# A nanobody against a bacterial DUF559 domain-containing protein

This site on a bacterial DUF559 domain-containing protein mixes aromatic rings, long positively charged side chains and exposed loop backbone. A binder has to cover the nonpolar surfaces while giving partners to the polar groups it takes away from water.

Target sequence: MSRLASQFERLWALHRGPALTKEVTFYPGRRFRFDYAHQAINGFKAAIELDGGVFVGGRHSRGMGQVRDAEKGRLAAYSGWNVIHFTSKCLTLENIKQAVEWFWKKIKERA

Starting nanobody: DVQLQASGGGSVQAGGSLRLSCVASQNVFSANLVGWYRQVPGSQRERVALIILGDLYYAGSVEGRFTISRDNAKNSIYLQMNNLKPEDSAVYYCRADDQRVYWGQGTQVTVSS

Numbering is sequential along each chain and follows no antibody scheme. All structures and outcomes here are predictions, with no experiment behind them.

At the start, the binder's Asn32 and Leu33 (CDR1) and Ile52 and Leu53 (CDR2) gather around target Trp104, which lies in a helix. Binder Tyr57 rests against target Lys108 and Ala111, while CDR3 reaches target Ala19 and Gln39.

## The surroundings of target Trp104

Trial 1 changes Leu33 to Arg in CDR1, and predicted affinity is far lower than for the starting design. Leucine lies against target Trp104, whereas the variant cannot be placed reliably. A long, charged side chain may be hard to accommodate in this version of the interface.

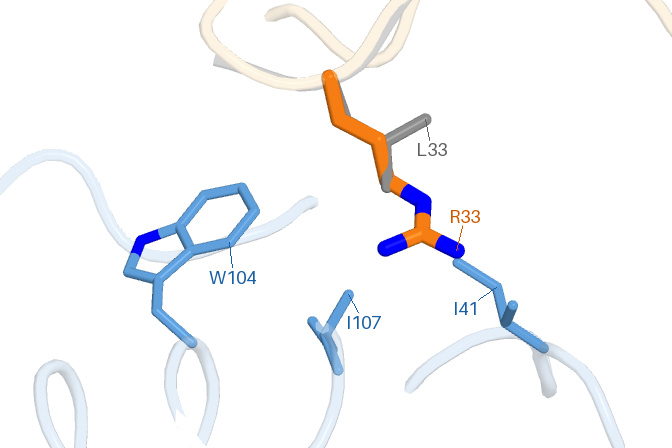
Leu33 to Arg, overlaid on the earlier pose, with the old side chain gray, the new one orange, and target Ile41, Trp104 and Ile107 blue. Here and below, any dashes link polar atoms that lie close in one sampled model; a bond that most other predictions lack is treated as absent in the text.

Trial 2 combines Leu53 to Gly in CDR2 with Arg100 to His in CDR3, leaving predicted affinity about the same. Leucine covers target Trp104 and Lys108, while glycine only grazes Trp104, and histidine loses arginine's faint contact with target Ala19. The binder also sits differently, which may offset the losses. Neither edit is kept.

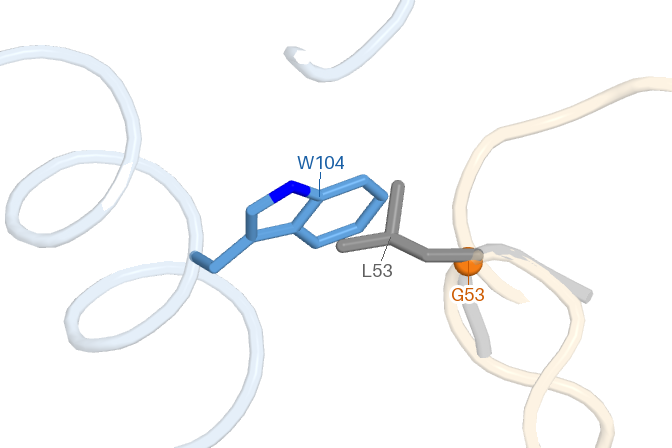
Leu53 to Gly beside target Trp104, with the old binder overlaid on the new pose.

## The target loop from Arg16 to Leu20 and its neighbors

Trial 3 makes two CDR3 edits, Gln99 to Phe and Val101 to Ala, which together are expected to enhance affinity. Glutamine only skims target Ala19 and Leu20, but phenylalanine rests on target Ala13 and hydrogen-bonds with Gly17, backbone to backbone. Position 101 trades contact with target Gln39 for a light touch on Ala19. Hydrogen bonds also appear from binder Ser30 and Asn32 to target Arg16, and from binder Asp97 to target Ala19. Both edits carry forward.

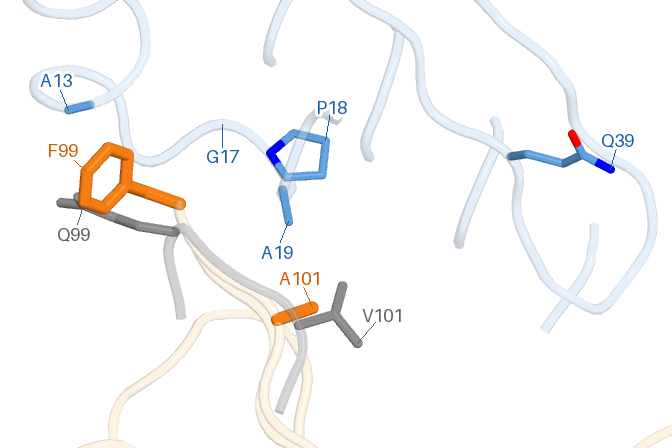
Gln99 to Phe and Val101 to Ala, with target Ala13, Gly17, Ala19 and Gln39.

Trial 4 changes Asp98 to Gly in CDR3, and predicted affinity is higher. Aspartate's salt bridge with target Arg16 gives way to slight contact with Gly17 and Ala19. Binder Phe99 loses its bond to target Gly17 but settles against Leu20 and Tyr36, while some packing on target Ile41 and Ala111 disappears. Glycine's flexibility may let the loop seat the ring better, and the edit is kept.

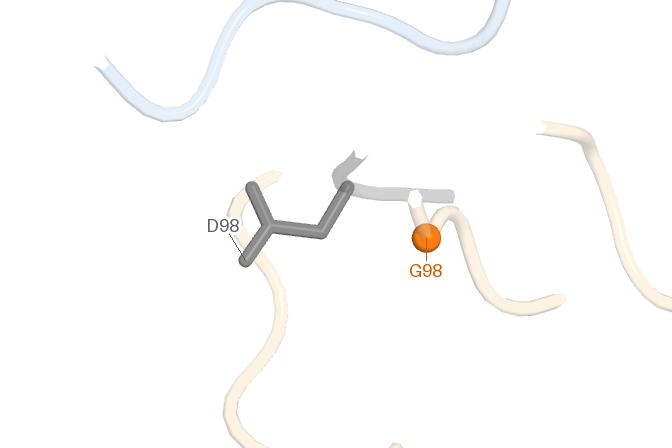
Asp98 to Gly, with the old binder overlaid on the new pose.

In trial 5, the neighboring edit Asp97 to Glu is expected to reduce affinity sharply. Aspartate lies against target Ala19 and hydrogen-bonds to its backbone; with glutamate, no dependable binding arrangement emerges. Since the charge is unchanged, the extra length is the likely problem.

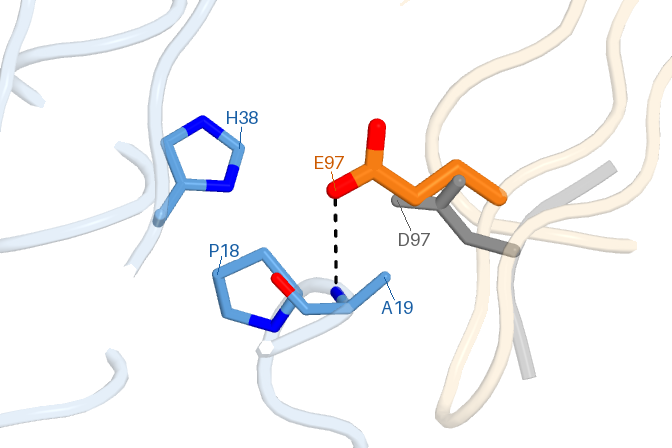
Asp97 to Glu near target Pro18, Ala19 and His38.

Trial 6, Asn32 to Leu in CDR1, is far inferior by the score. Leucine contacts target Arg16 and Trp104, but cannot make asparagine's hydrogen bond to the Arg16 backbone. The two side chains are similar in size, which suggests that the amide matters.

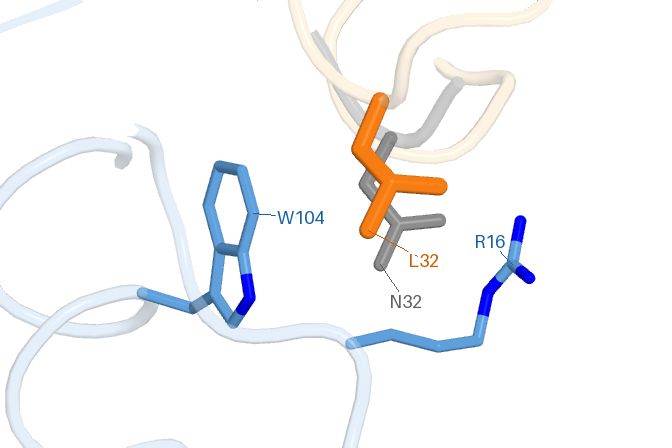
Asn32 to Leu with target Arg16 and Trp104.

Trial 7 changes Gly98 to Lys, and the variant is expected to be a much weaker binder. Like glycine, lysine merely brushes the target loop. Binder Phe99, however, comes off target Leu20, and framework Arg47 loses its hydrogen bond to target Ala111. This fits the idea that position 98 acts through loop shape.

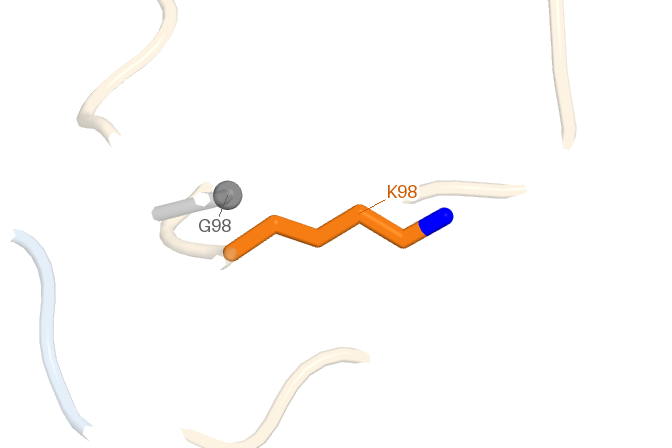
Gly98 to Lys in the binder.

Trial 8 pairs Gly98 to Leu with Ala101 to Val, and predicted affinity is much lower. Neither larger side chain gains real purchase, and the hydrogen bonds from binder Ser30, Asn32 and Asp97 to the target loop vanish. Added bulk at either position could be shifting the fit.

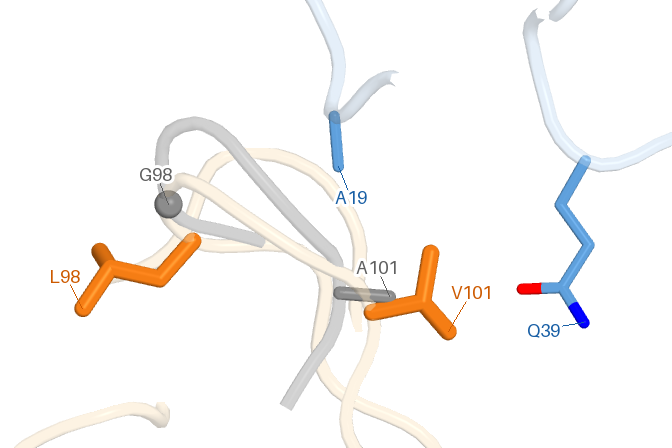
Gly98 to Leu and Ala101 to Val, with target Ala19 and Gln39.

Trial 9 combines Asp55 to Leu in CDR2 with Gly98 to Gln and is far inferior by the score. The variant has no reliable placement. Leucine cannot reproduce aspartate's salt bridge with target Lys108, and glutamine restricts the backbone more than glycine does, so either edit could be responsible.

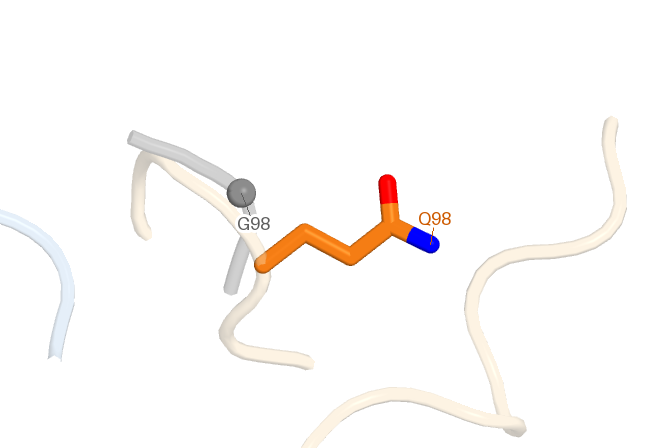
Gly98 to Gln in the binder.

In trial 10, Ala31 to Ser in CDR1 is expected to reduce affinity. Alanine's glancing contact with target Arg16 goes, and serine finds no lasting partner. Binder Asp97 also loses its hydrogen bond to target Ala19, an indirect effect that the local contacts do not explain.

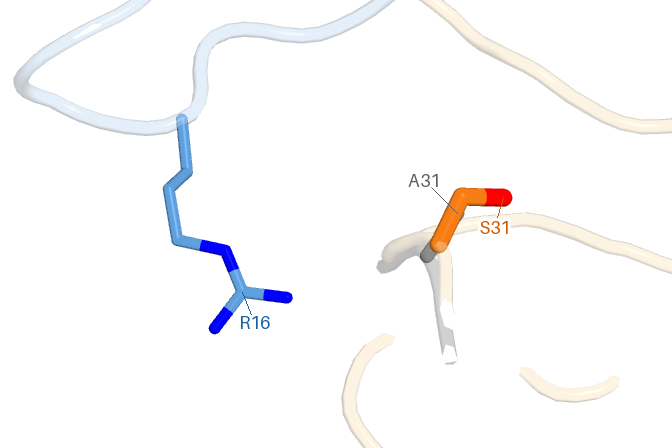
Ala31 to Ser near target Arg16.

## The aromatic patches at target Trp104 and Trp12

Trial 11 changes Leu33 to Thr, and predicted affinity is far lower than for the best design so far, still that of trial 4. No trustworthy complex is modelled. Threonine is shorter and more polar, and probably cannot replace leucine's nonpolar contact with target Trp104.

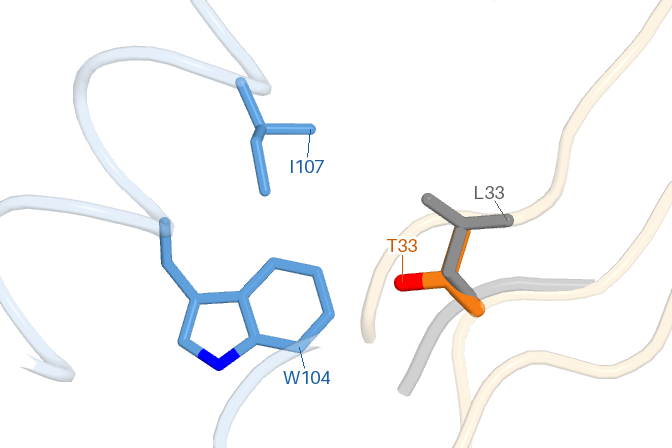
Leu33 to Thr, overlaid on the earlier pose, with target Trp104 and Ile107.

Trial 12 introduces Phe99 to Met and Arg100 to Leu, giving what is expected to be a much weaker binder. Phenylalanine nestles among target Glu9, Trp12, Leu20 and Tyr36; methionine retains only the backbone hydrogen bond with Leu20. Position 100 hardly engages the target either way. Losing the ring is the likelier cause, though the edits are not separated.

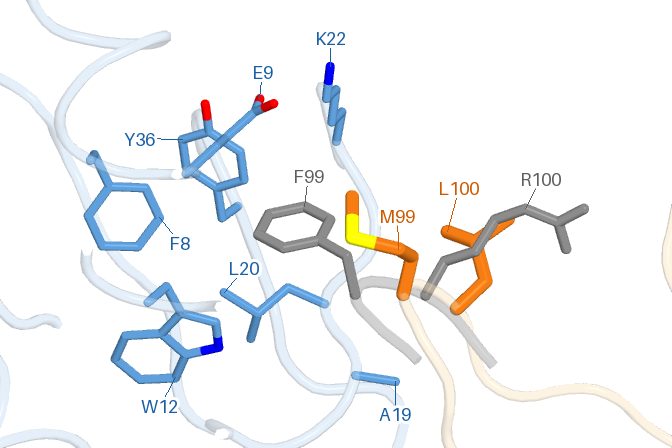
Phe99 to Met and Arg100 to Leu, with target Phe8, Glu9, Trp12, Leu20 and Tyr36.

Trial 13, Leu53 to Gln in CDR2, is expected to enhance affinity. Glutamine preserves the contact with target Trp104 and adds a hydrogen bond to Lys108. It seems suited to this boundary, where its carbon chain can cover a ring while its amide meets a charged amine. The edit joins the best design so far.

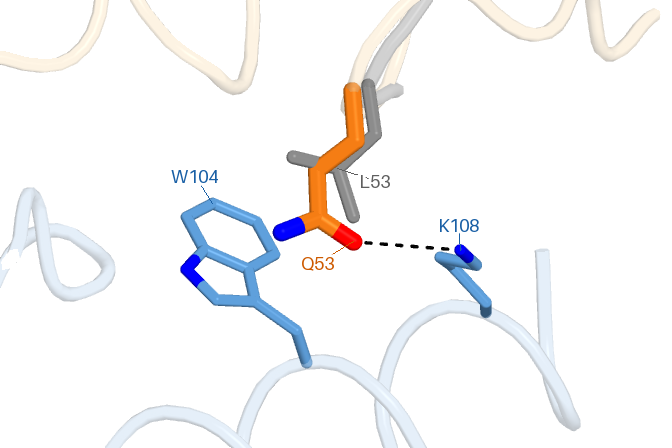
Leu53 to Gln with target Trp104 and Lys108.

Trial 14 pairs Ala31 to Gly with Gln53 to Leu and is inferior by the score. Glycine loses the light touch on target Arg16, and leucine stays on target Trp104 without bonding to Lys108. Binder Ser30 and Asp97 lose hydrogen bonds, and Phe99 leaves target Phe8. New contacts from binder Asn32 and Trp103 apparently do not compensate.

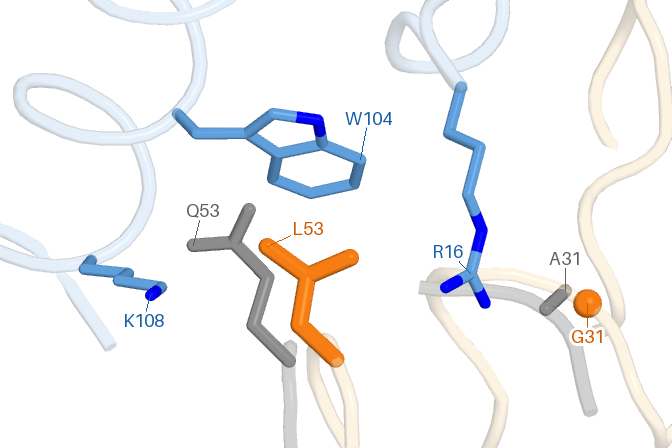
Ala31 to Gly and Gln53 to Leu, with target Arg16, Trp104 and Lys108.

Trial 15 combines Leu33 to Arg with Tyr57 to Phe in CDR2, and predicted affinity is higher. Arginine keeps leucine's contact with target Trp104, extends along Ile107 and hydrogen-bonds to His38. Phenylalanine covers target Lys108 and Ala111 as tyrosine does. The contrast with trial 1 suggests that arginine depends on its setting, whether Phe57 or the edits adopted in between. Both edits carry forward, and neither can be credited alone.

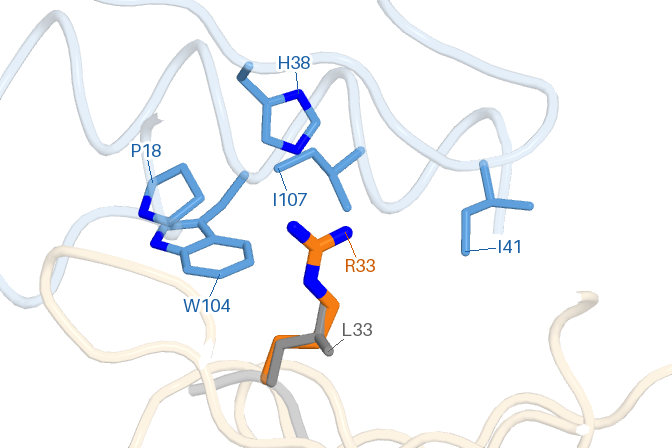
Leu33 to Arg among target Pro18, His38, Ile41, Trp104 and Ile107.

## Around target Arg16, Lys108 and Ala19

In trial 16, the CDR1 edits Ser30 to Ala and Asn32 to Gln are expected to reduce affinity greatly. Position 30 still bonds to target Arg16 through its own backbone. Glutamine stays against target Arg16 and Trp104 but loses asparagine's hydrogen bond, perhaps because its amide reaches too far. Binder Phe99 also leaves target Phe8, Glu9 and Trp12, while binder Arg45 and Trp103 meet target Ile41, suggesting a broader shift.

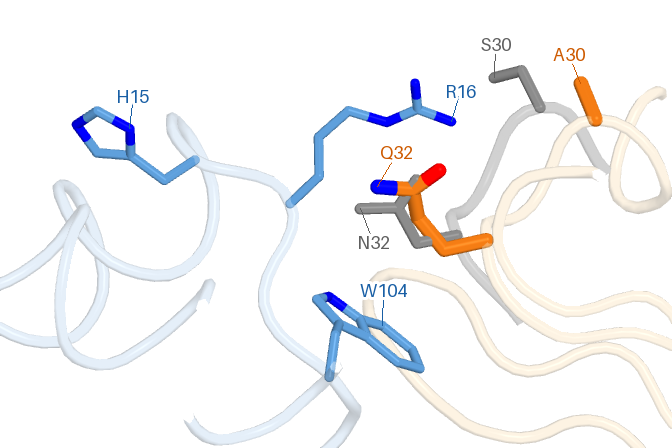
Ser30 to Ala and Asn32 to Gln, with target His15, Arg16 and Trp104.

Trial 17 makes the edits Ala31 to Val and Phe57 to Val, and predicted affinity is far lower. The variant cannot be positioned with confidence. Valine may crowd the spot where alanine skims target Arg16, or fall short of covering target Lys108 and Ala111 as the ring does.

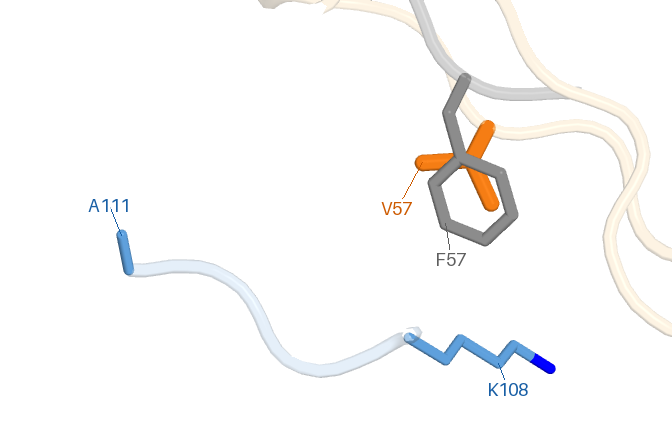
Phe57 to Val beside target Lys108 and Ala111.

Trial 18 changes Gln53 to Leu alone, and the result is expected to be a much weaker binder. Leucine cannot hydrogen-bond to target Lys108, and no convincing complex emerges. Earlier designs accommodate Leu53, so that bond alone does not explain the size of the drop; glutamine may matter more alongside binder Arg33 and Phe57.

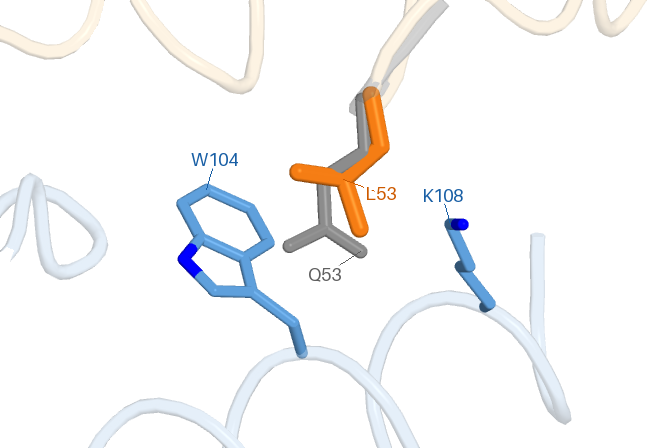
Gln53 to Leu, overlaid on the earlier pose, with target Trp104 and Lys108.

Trial 19, Ala101 to Val in CDR3, is far inferior by the score. Both residues only graze target Ala19, yet binder Asn32, Asp97 and Phe99 lose close packing on target Arg16, Ala19 and Phe8, respectively. The branched side chain plausibly alters how CDR3 sits, disturbing contacts beyond its own.

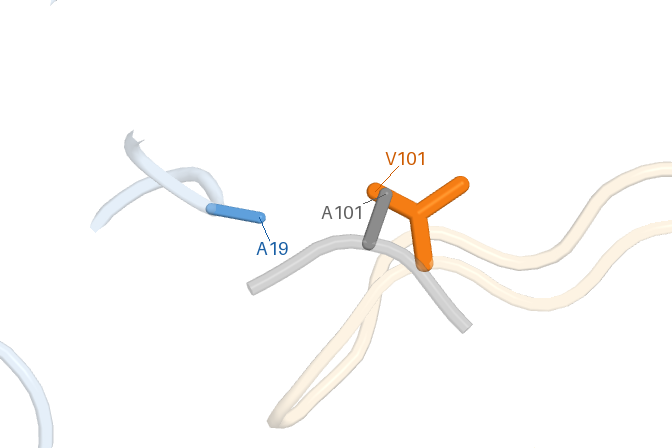
Ala101 to Val near target Ala19.

## The whole interface

The best design overall comes from trial 15, with predicted affinity far higher than at the start and a confidently modelled interface. It carries Leu33 to Arg, Leu53 to Gln, Tyr57 to Phe, Asp98 to Gly, Gln99 to Phe and Val101 to Ala.

Final sequence: DVQLQASGGGSVQAGGSLRLSCVASQNVFSANRVGWYRQVPGSQRERVALIIQGDLFYAGSVEGRFTISRDNAKNSIYLQMNNLKPEDSAVYYCRADGFRAYWGQGTQVTVSS

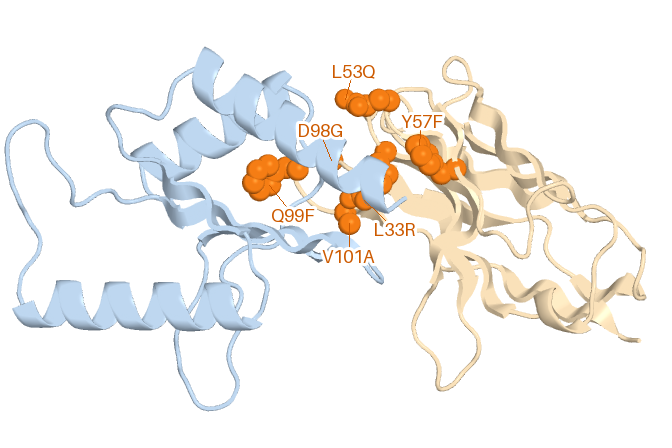
The final complex, with the target pale blue, the binder pale orange and side chains that differ from the start as orange spheres.

Along the target's Trp104 helix, the predictions favor nonpolar coverage combined with polar tips. Binder Ile52 and Phe57 supply coverage, Gln53 and Asp55 pair with target Lys108, and binder Arg33, in this setting, reaches target His38. At the target loop they favor short polar side chains, with binder Asn32 and Asp97 bonding to the backbone of target Arg16 and Ala19. They also favor an aromatic ring at binder position 99, seated among target Phe8, Trp12, Leu20 and Tyr36, with glycine at binder position 98 and alanine at 31 and 101.

The binder changes they disfavor are longer side chains at 32 or 97, loss of the amide at 32 or 53, threonine at 33, and added bulk at 98 or 101, even though those last positions scarcely meet the target.